The target is the addiction module toxin RelE from Gammaproteobacteria: MANITQILQTPTFKKAVKKLHKNQKTDLDNAIKELMKEPLLGEQKKGDLSFLRVHKFKMVKQLTLLGYSYEDGTVTLELMALGSHENFYRDVKNIF

The starting antibody Fv, with heavy (HC) and light (LC) chains each numbered sequentially: VH: QITLKESGPTLVKPTQTLTLTCTFSGFKLESYPTEISWIRQPPGKALEWLASIDSDDDKDYNPSLKSRLTVTKDTSKNQVVLTMTNMDPVDTATYYCARQSILGFDYWGQGTLVTVSS VL: DIQMTQSPSSLSTSVGDRVTITCRASQDIRINLAWYQQKPGKAPKLLIYDSSNLNSGVASRFSGSGSGTDFTFTISSLQPEDVATYFCQQNIKPPLTFGQGTKLEIK

Every structure and effect on binding here is a prediction, presumably a sensible one, and none has been measured.

## Step 1: HC 27 and 99

HC F27->R replaces a ring that grazes target Q6, and HC R99->H replaces an arginine that hydrogen-bonds to the backbone of target T5. The predicted loss is large, and the starting design remains the template, the best design so far. No reliable pose emerges; histidine may be too short to reach T5, though either substitution could be responsible.

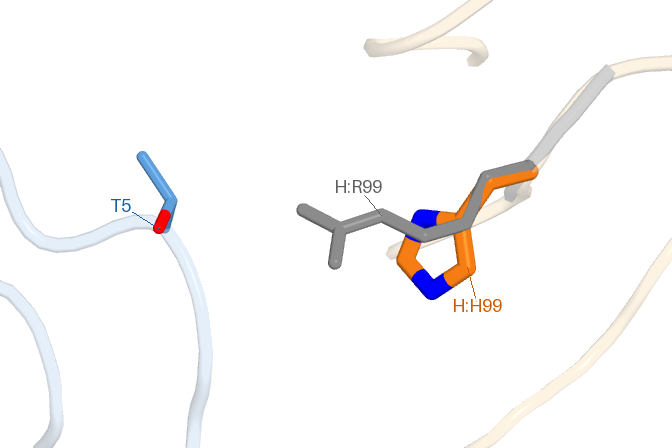
HC R99->H near target T5, overlaid on the template's pose, with the old side chain gray, the new one orange and target residues blue. In every panel, a dashed line is a polar contact in that particular model; only those that persist from model to model count as bonds in the text.

## Step 2: HC 30 and 31, LC 32

HC E30->S and S31->A accompany LC N32->K. HC E30 makes a backbone hydrogen bond to target Q9, HC S31 bonds to target Q6, and LC N32 has no lasting contact. A predicted gain makes this the template. HC S30 keeps the backbone bond, HC A31 brushes target I7 and Q9, and LC K32 sits near the like charge of target K33. These contacts do not explain the gain.

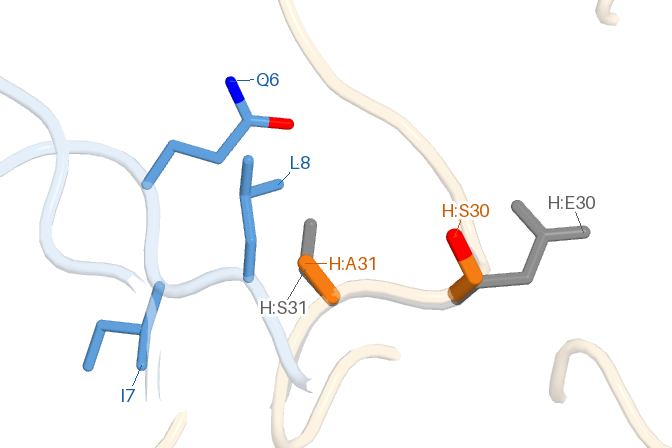
HC S31->A and E30->S beside target Q6, I7 and L8.

## Step 3: HC 28, LC 53

HC K28->Y changes a lysine grazing target Q6, and LC N53->Y an asparagine hydrogen-bonded to target K37. Predicted binding is essentially unchanged, so the template stays. HC Y28 gains a backbone bond to Q6 and rests against target L8, and HC A31 settles against Q6. LC Y53 only skims K37, so added and lost contacts may cancel.

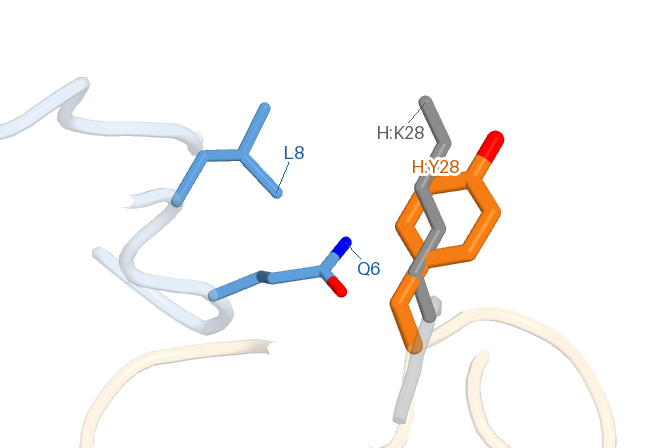
HC K28->Y beside target Q6 and L8.

## Step 4: HC 30 to 32

The substitutions are HC S30->T, A31->D and Y32->W. The first two sites lie against target Q9. HC Y32 pairs backbones with target I7, nestles among Q9, F13, V17, K25, I32 and L79, and hydrogen-bonds to K25 and D29. A large predicted loss follows, with no dependable pose. Tryptophan may overfill this pocket, although its effect is not isolated.

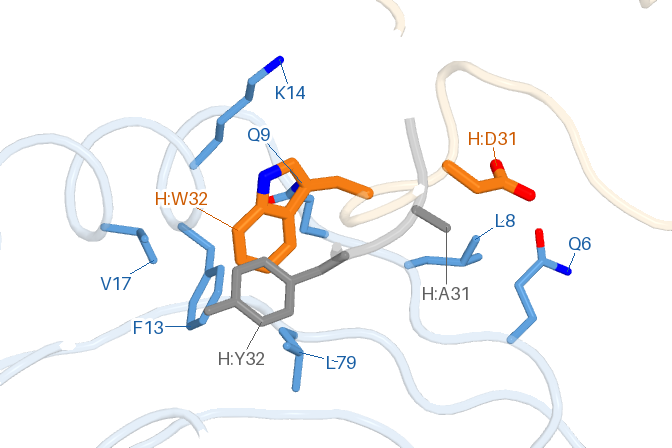
HC Y32->W and A31->D overlaid on the template's pose, near target Q9, F13, V17 and L79.

## Step 5: HC 31, 99 and 103

HC A31->W, R99->Y and L103->Y alter residues that respectively brush target I7 and Q9, bond to T5, and press against K33 and M36. The result is a large predicted loss. The pose shifts: HC W31 engages target Q6 and Q9, but HC Y99 loses T5, HC Y103 keeps only M36, and LC S56 loses its bond to target N3. The original fit probably cannot accommodate these rings together.

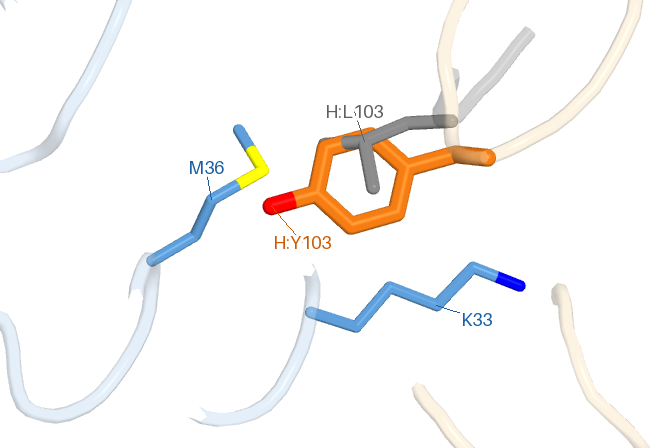
HC L103->Y beside target K33 and M36.

## Step 6: HC 26, 27 and 102, LC 49

HC G26->P and F27->I, both at sites grazing target Q6, join HC I102->V and LC Y49->F. HC I102 lies against target helix residues D29, I32, K33 and M36, while framework LC Y49 skims K33 and K37. The predicted loss is large, and the pose uncertain. Valine may cover less of the helix, or proline may distort CDR-H1.

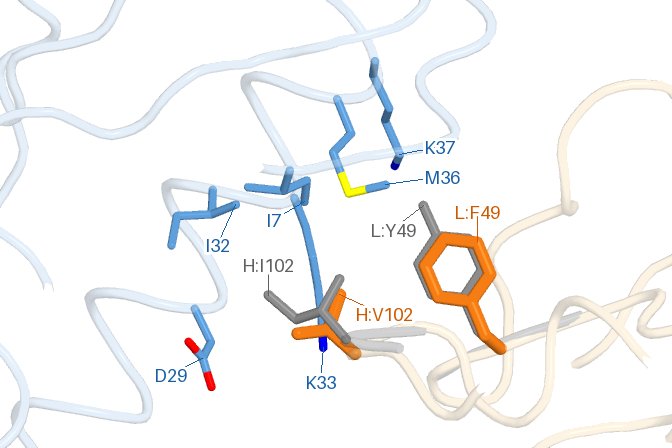
HC I102->V and LC Y49->F overlaid on the template's pose, near target D29, I32, K33, M36 and K37.

## Step 7: HC 28 and 35, LC 31 and 55

HC K28->P and E35->K come with LC I31->V and N55->L. Only HC K28 steadily reaches the target, lightly, at Q6. This brings a predicted gain, and all four enter the template. HC P28 rests on target L8, the other three still lack steady contacts, and HC Y32 adds target L28. Tyrosine also reached L8 in step 3 without a net gain, so loop stiffening by proline, or an indirect effect of the others, may matter more.

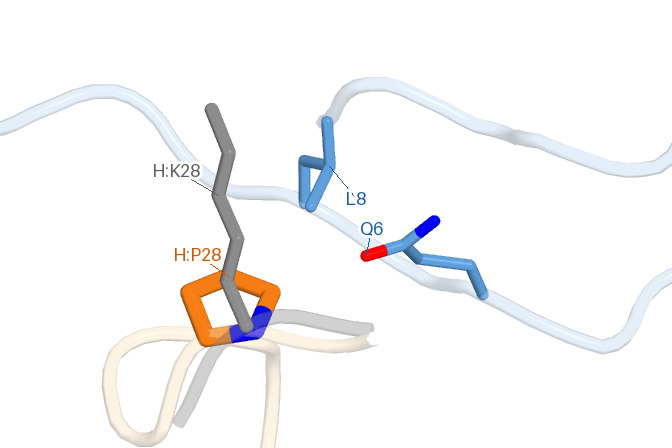
HC K28->P beside target Q6 and L8.

## Step 8: HC 32, 55 and 103, LC 50

HC Y32->F, S55->T and L103->V combine with LC D50->F. The old residues respectively fill the target's pocket, hydrogen-bond to its K14, cover K33 and M36, and form a salt bridge with K33. Together the substitutions give a large predicted loss and no trustworthy pose. Phenylalanine has neither tyrosine's hydroxyl nor aspartate's charge, so lost polar contacts are a plausible cause.

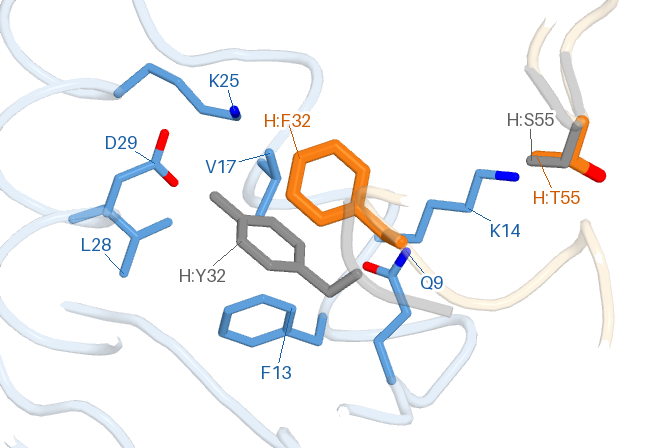
HC Y32->F and S55->T overlaid on the template's pose, near target F13, K14, K25 and D29.

## Step 9: HC 32 and 99, LC 50

HC Y32->M, HC R99->H and LC D50->Y replace the pocket tyrosine and the partners of target T5 and K33. The predicted loss is again large. The antibody cannot be placed reliably, perhaps because three anchoring side chains go at once.

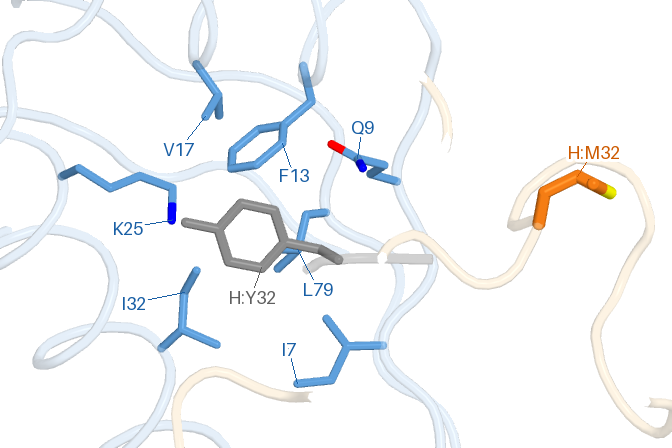
HC Y32->M overlaid on the template's pose, among target I7, F13, V17, I32 and L79.

## Step 10: HC 27, 32 and 102

HC F27->L, Y32->E and I102->T change residues touching target Q6, the pocket and the helix around target I32. A large predicted loss results, without a settled pose. Burying glutamate among hydrophobic residues is probably costly, and threonine offers the helix less nonpolar surface.

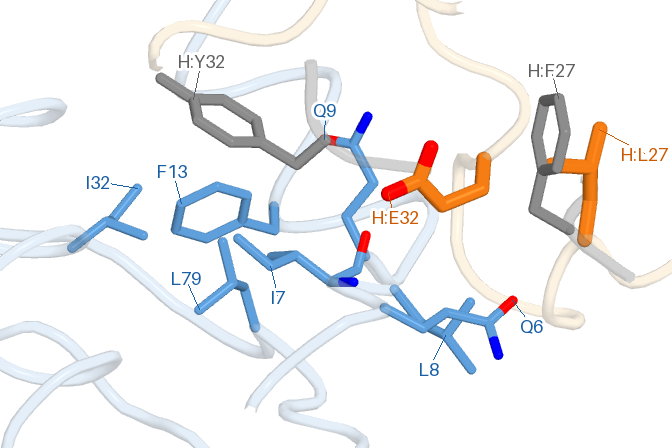
HC Y32->E and F27->L overlaid on the template's pose, near target Q6, F13, I32 and L79.

## Step 11: HC 26 and 102, LC 49

HC G26->P, HC I102->L and LC Y49->T revisit the glycine by target Q6, the isoleucine on the helix, and the tyrosine skimming target K33 and K37. The outcome is a predicted loss. HC P26 still grazes Q6, but HC L102 misses target M36 and LC T49 loses touch. Contacts also lapse between HC Y32 and target L28, HC L103 and K33, and LC N53 and K37, suggesting a looser fit along the helix.

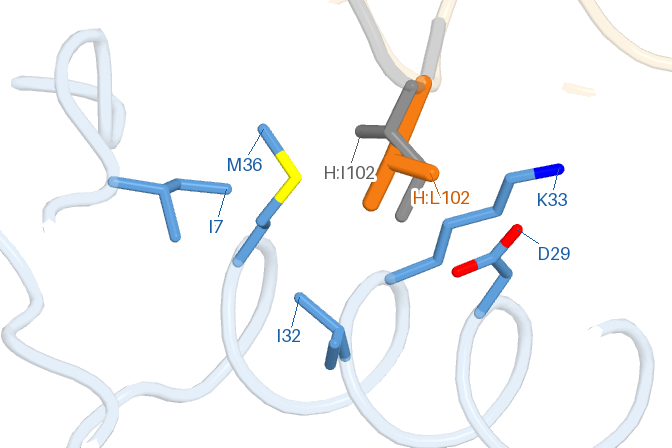
HC I102->L beside target D29, I32, K33 and M36.

## Step 12: HC 33 and 56

HC P33->A replaces a proline grazing target K25, and HC D56->F an aspartate salt-bridged to target K14 and K18. The pair yields a predicted gain and becomes the template. HC F56 lies against both lysines, and HC D58 now bridges to K18. HC A33 brushes target Q9 and K25, while HC I102 loses target M36. Lysine's hydrocarbon stem can support a ring while its tip pairs with an acid, which may explain the gain, though the alanine could contribute.

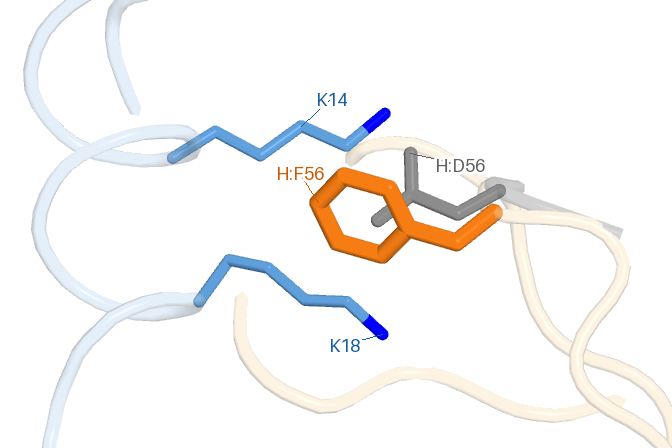
HC D56->F beside target K14 and K18.

## Step 13: HC 55, 99 and 107, LC 56

HC S55->N, R99->P and Y107->F accompany LC S56->F. The old residues respectively bond to target K14, bond to T5, graze T5 and lean on N3. There is a large predicted loss, with no credible pose. Proline cannot reproduce arginine's hydrogen bond and may bend CDR-H3, but the cause is unresolved.

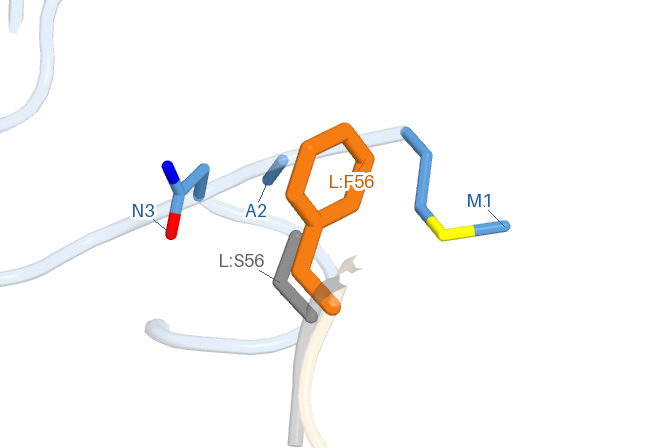
LC S56->F overlaid on the template's pose, near target M1, A2 and N3.

## Step 14: HC 26, 28 and 33, LC 49

HC G26->A, P28->K and A33->K join LC Y49->F. In the template, HC G26 makes a backbone bond to target Q6, HC P28 covers L8, HC A33 brushes Q9 and K25, and LC Y49 skims K33 and K37. The predicted loss is large. HC K33 gains a salt bridge to target D29, HC K28 takes over the Q6 bond, LC F49 meets target K33, and HC I102 regains M36. However, the L8 contact goes, and HC Y32 loses its packing with target V17, K25 and L28. A poorly seated tyrosine seems to outweigh the additions.

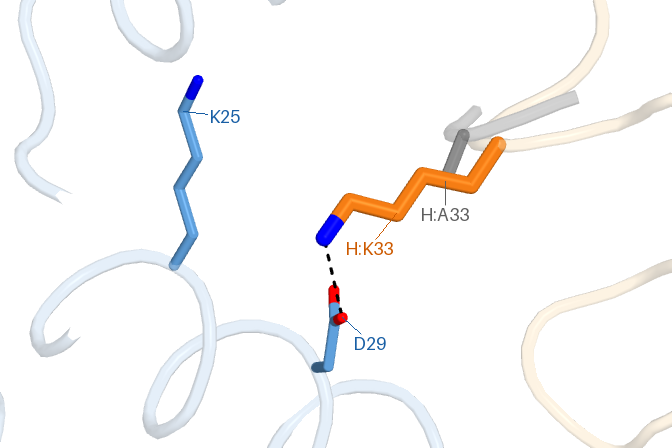
HC A33->K beside target K25 and D29.

## Step 15: HC 56 and 102

HC F56->E replaces the ring on target K14 and K18, and HC I102->Y the isoleucine on target D29, I32 and K33. This produces a large predicted loss. HC E56 bridges to both lysines, but HC D58 loses its bridge. HC Y102 touches target I7, K33 and M36, leaving D29 and I32. Exposed salt bridges may be worth less than the ring's packing, and tyrosine may be too bulky for the isoleucine's niche.

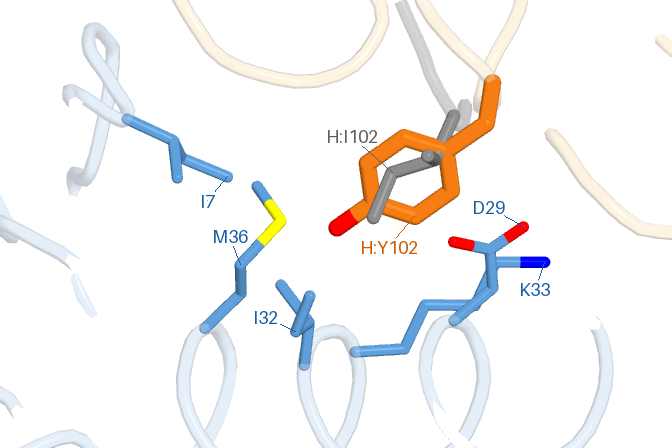
HC I102->Y beside target I7, D29, I32, K33 and M36.

## Step 16: HC 55, 58 and 99, LC 49

HC S55->M, D58->T and R99->N change the polar partners of target K14, K18 and T5, while LC Y49->V changes the ring skimming target K33 and K37. A large predicted loss follows, and the pose is undetermined. Disturbing several polar contacts together is a likely reason.

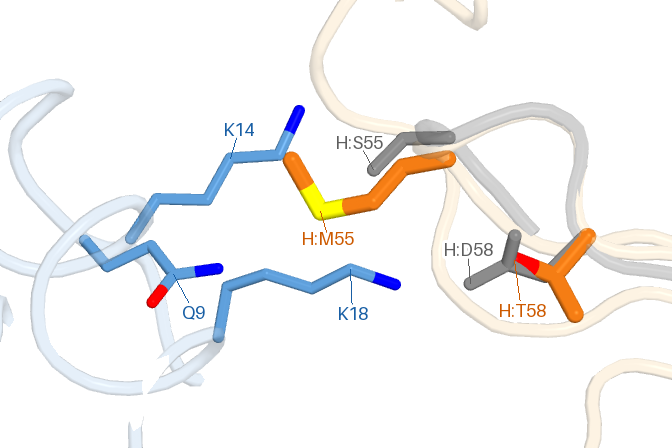
HC S55->M and D58->T overlaid on the template's pose, near target Q9, K14 and K18.

## Step 17: HC 55, 99 and 107, LC 32

HC S55->W replaces a partner of target K14, HC R99->S and Y107->N two neighbours of target T5, and LC K32->E the lysine near target K33. The variant shows a large predicted loss. HC W55 only grazes K14, the other three make no lasting contact, and framework HC I2 leaves T5. Any relief of charge repulsion apparently cannot offset the weaker hold on T5 and K14.

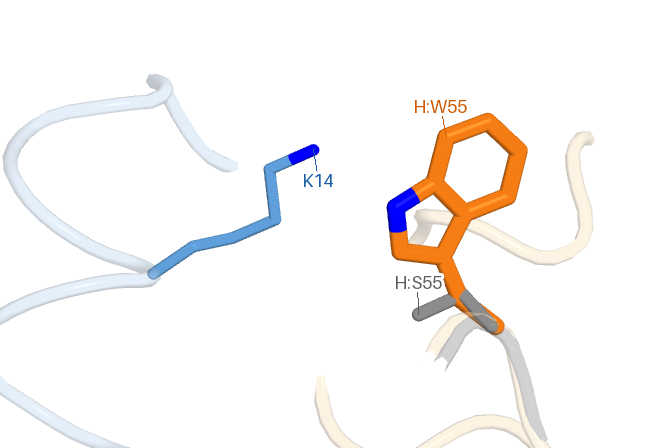
HC S55->W beside target K14.

## The resulting design

The best design is the template from step 12, a large predicted gain over the start. It carries HC K28->P, E30->S, S31->A, P33->A, E35->K and D56->F, with LC I31->V, N32->K and N55->L.

Its sequence: VH: QITLKESGPTLVKPTQTLTLTCTFSGFPLSAYATKISWIRQPPGKALEWLASIDSFDDKDYNPSLKSRLTVTKDTSKNQVVLTMTNMDPVDTATYYCARQSILGFDYWGQGTLVTVSS VL: DIQMTQSPSSLSTSVGDRVTITCRASQDIRVKLAWYQQKPGKAPKLLIYDSSNLLSGVASRFSGSGSGTDFTFTISSLQPEDVATYFCQQNIKPPLTFGQGTKLEIK

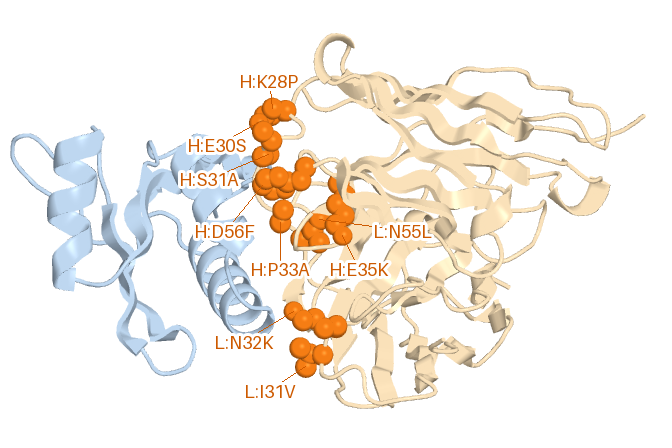
The final complex, with the target pale blue, the binder pale orange and side chains that differ from the start as orange spheres.

The predictions favor a CDR-H1 that makes backbone hydrogen bonds along target strand Q6 to Q9, with proline at HC 28 against L8. They favor tyrosine at HC 32, filling the largely hydrophobic pocket and bonding to target D29, and arginine at HC 99, reaching the backbone of target T5. Every variant replacing either shows a large predicted loss, though always alongside other substitutions.

Along the target helix from D29 to K37, the favored partners are aliphatic HC I102 and L103, acidic LC D50 and polar LC N53. Target K14 and K18 are best matched by a ring at HC 56, flanked by small, polar HC S55 and acidic HC D58. The predictions argue against resizing the aliphatic pair, or adding salt bridges at the expense of close packing.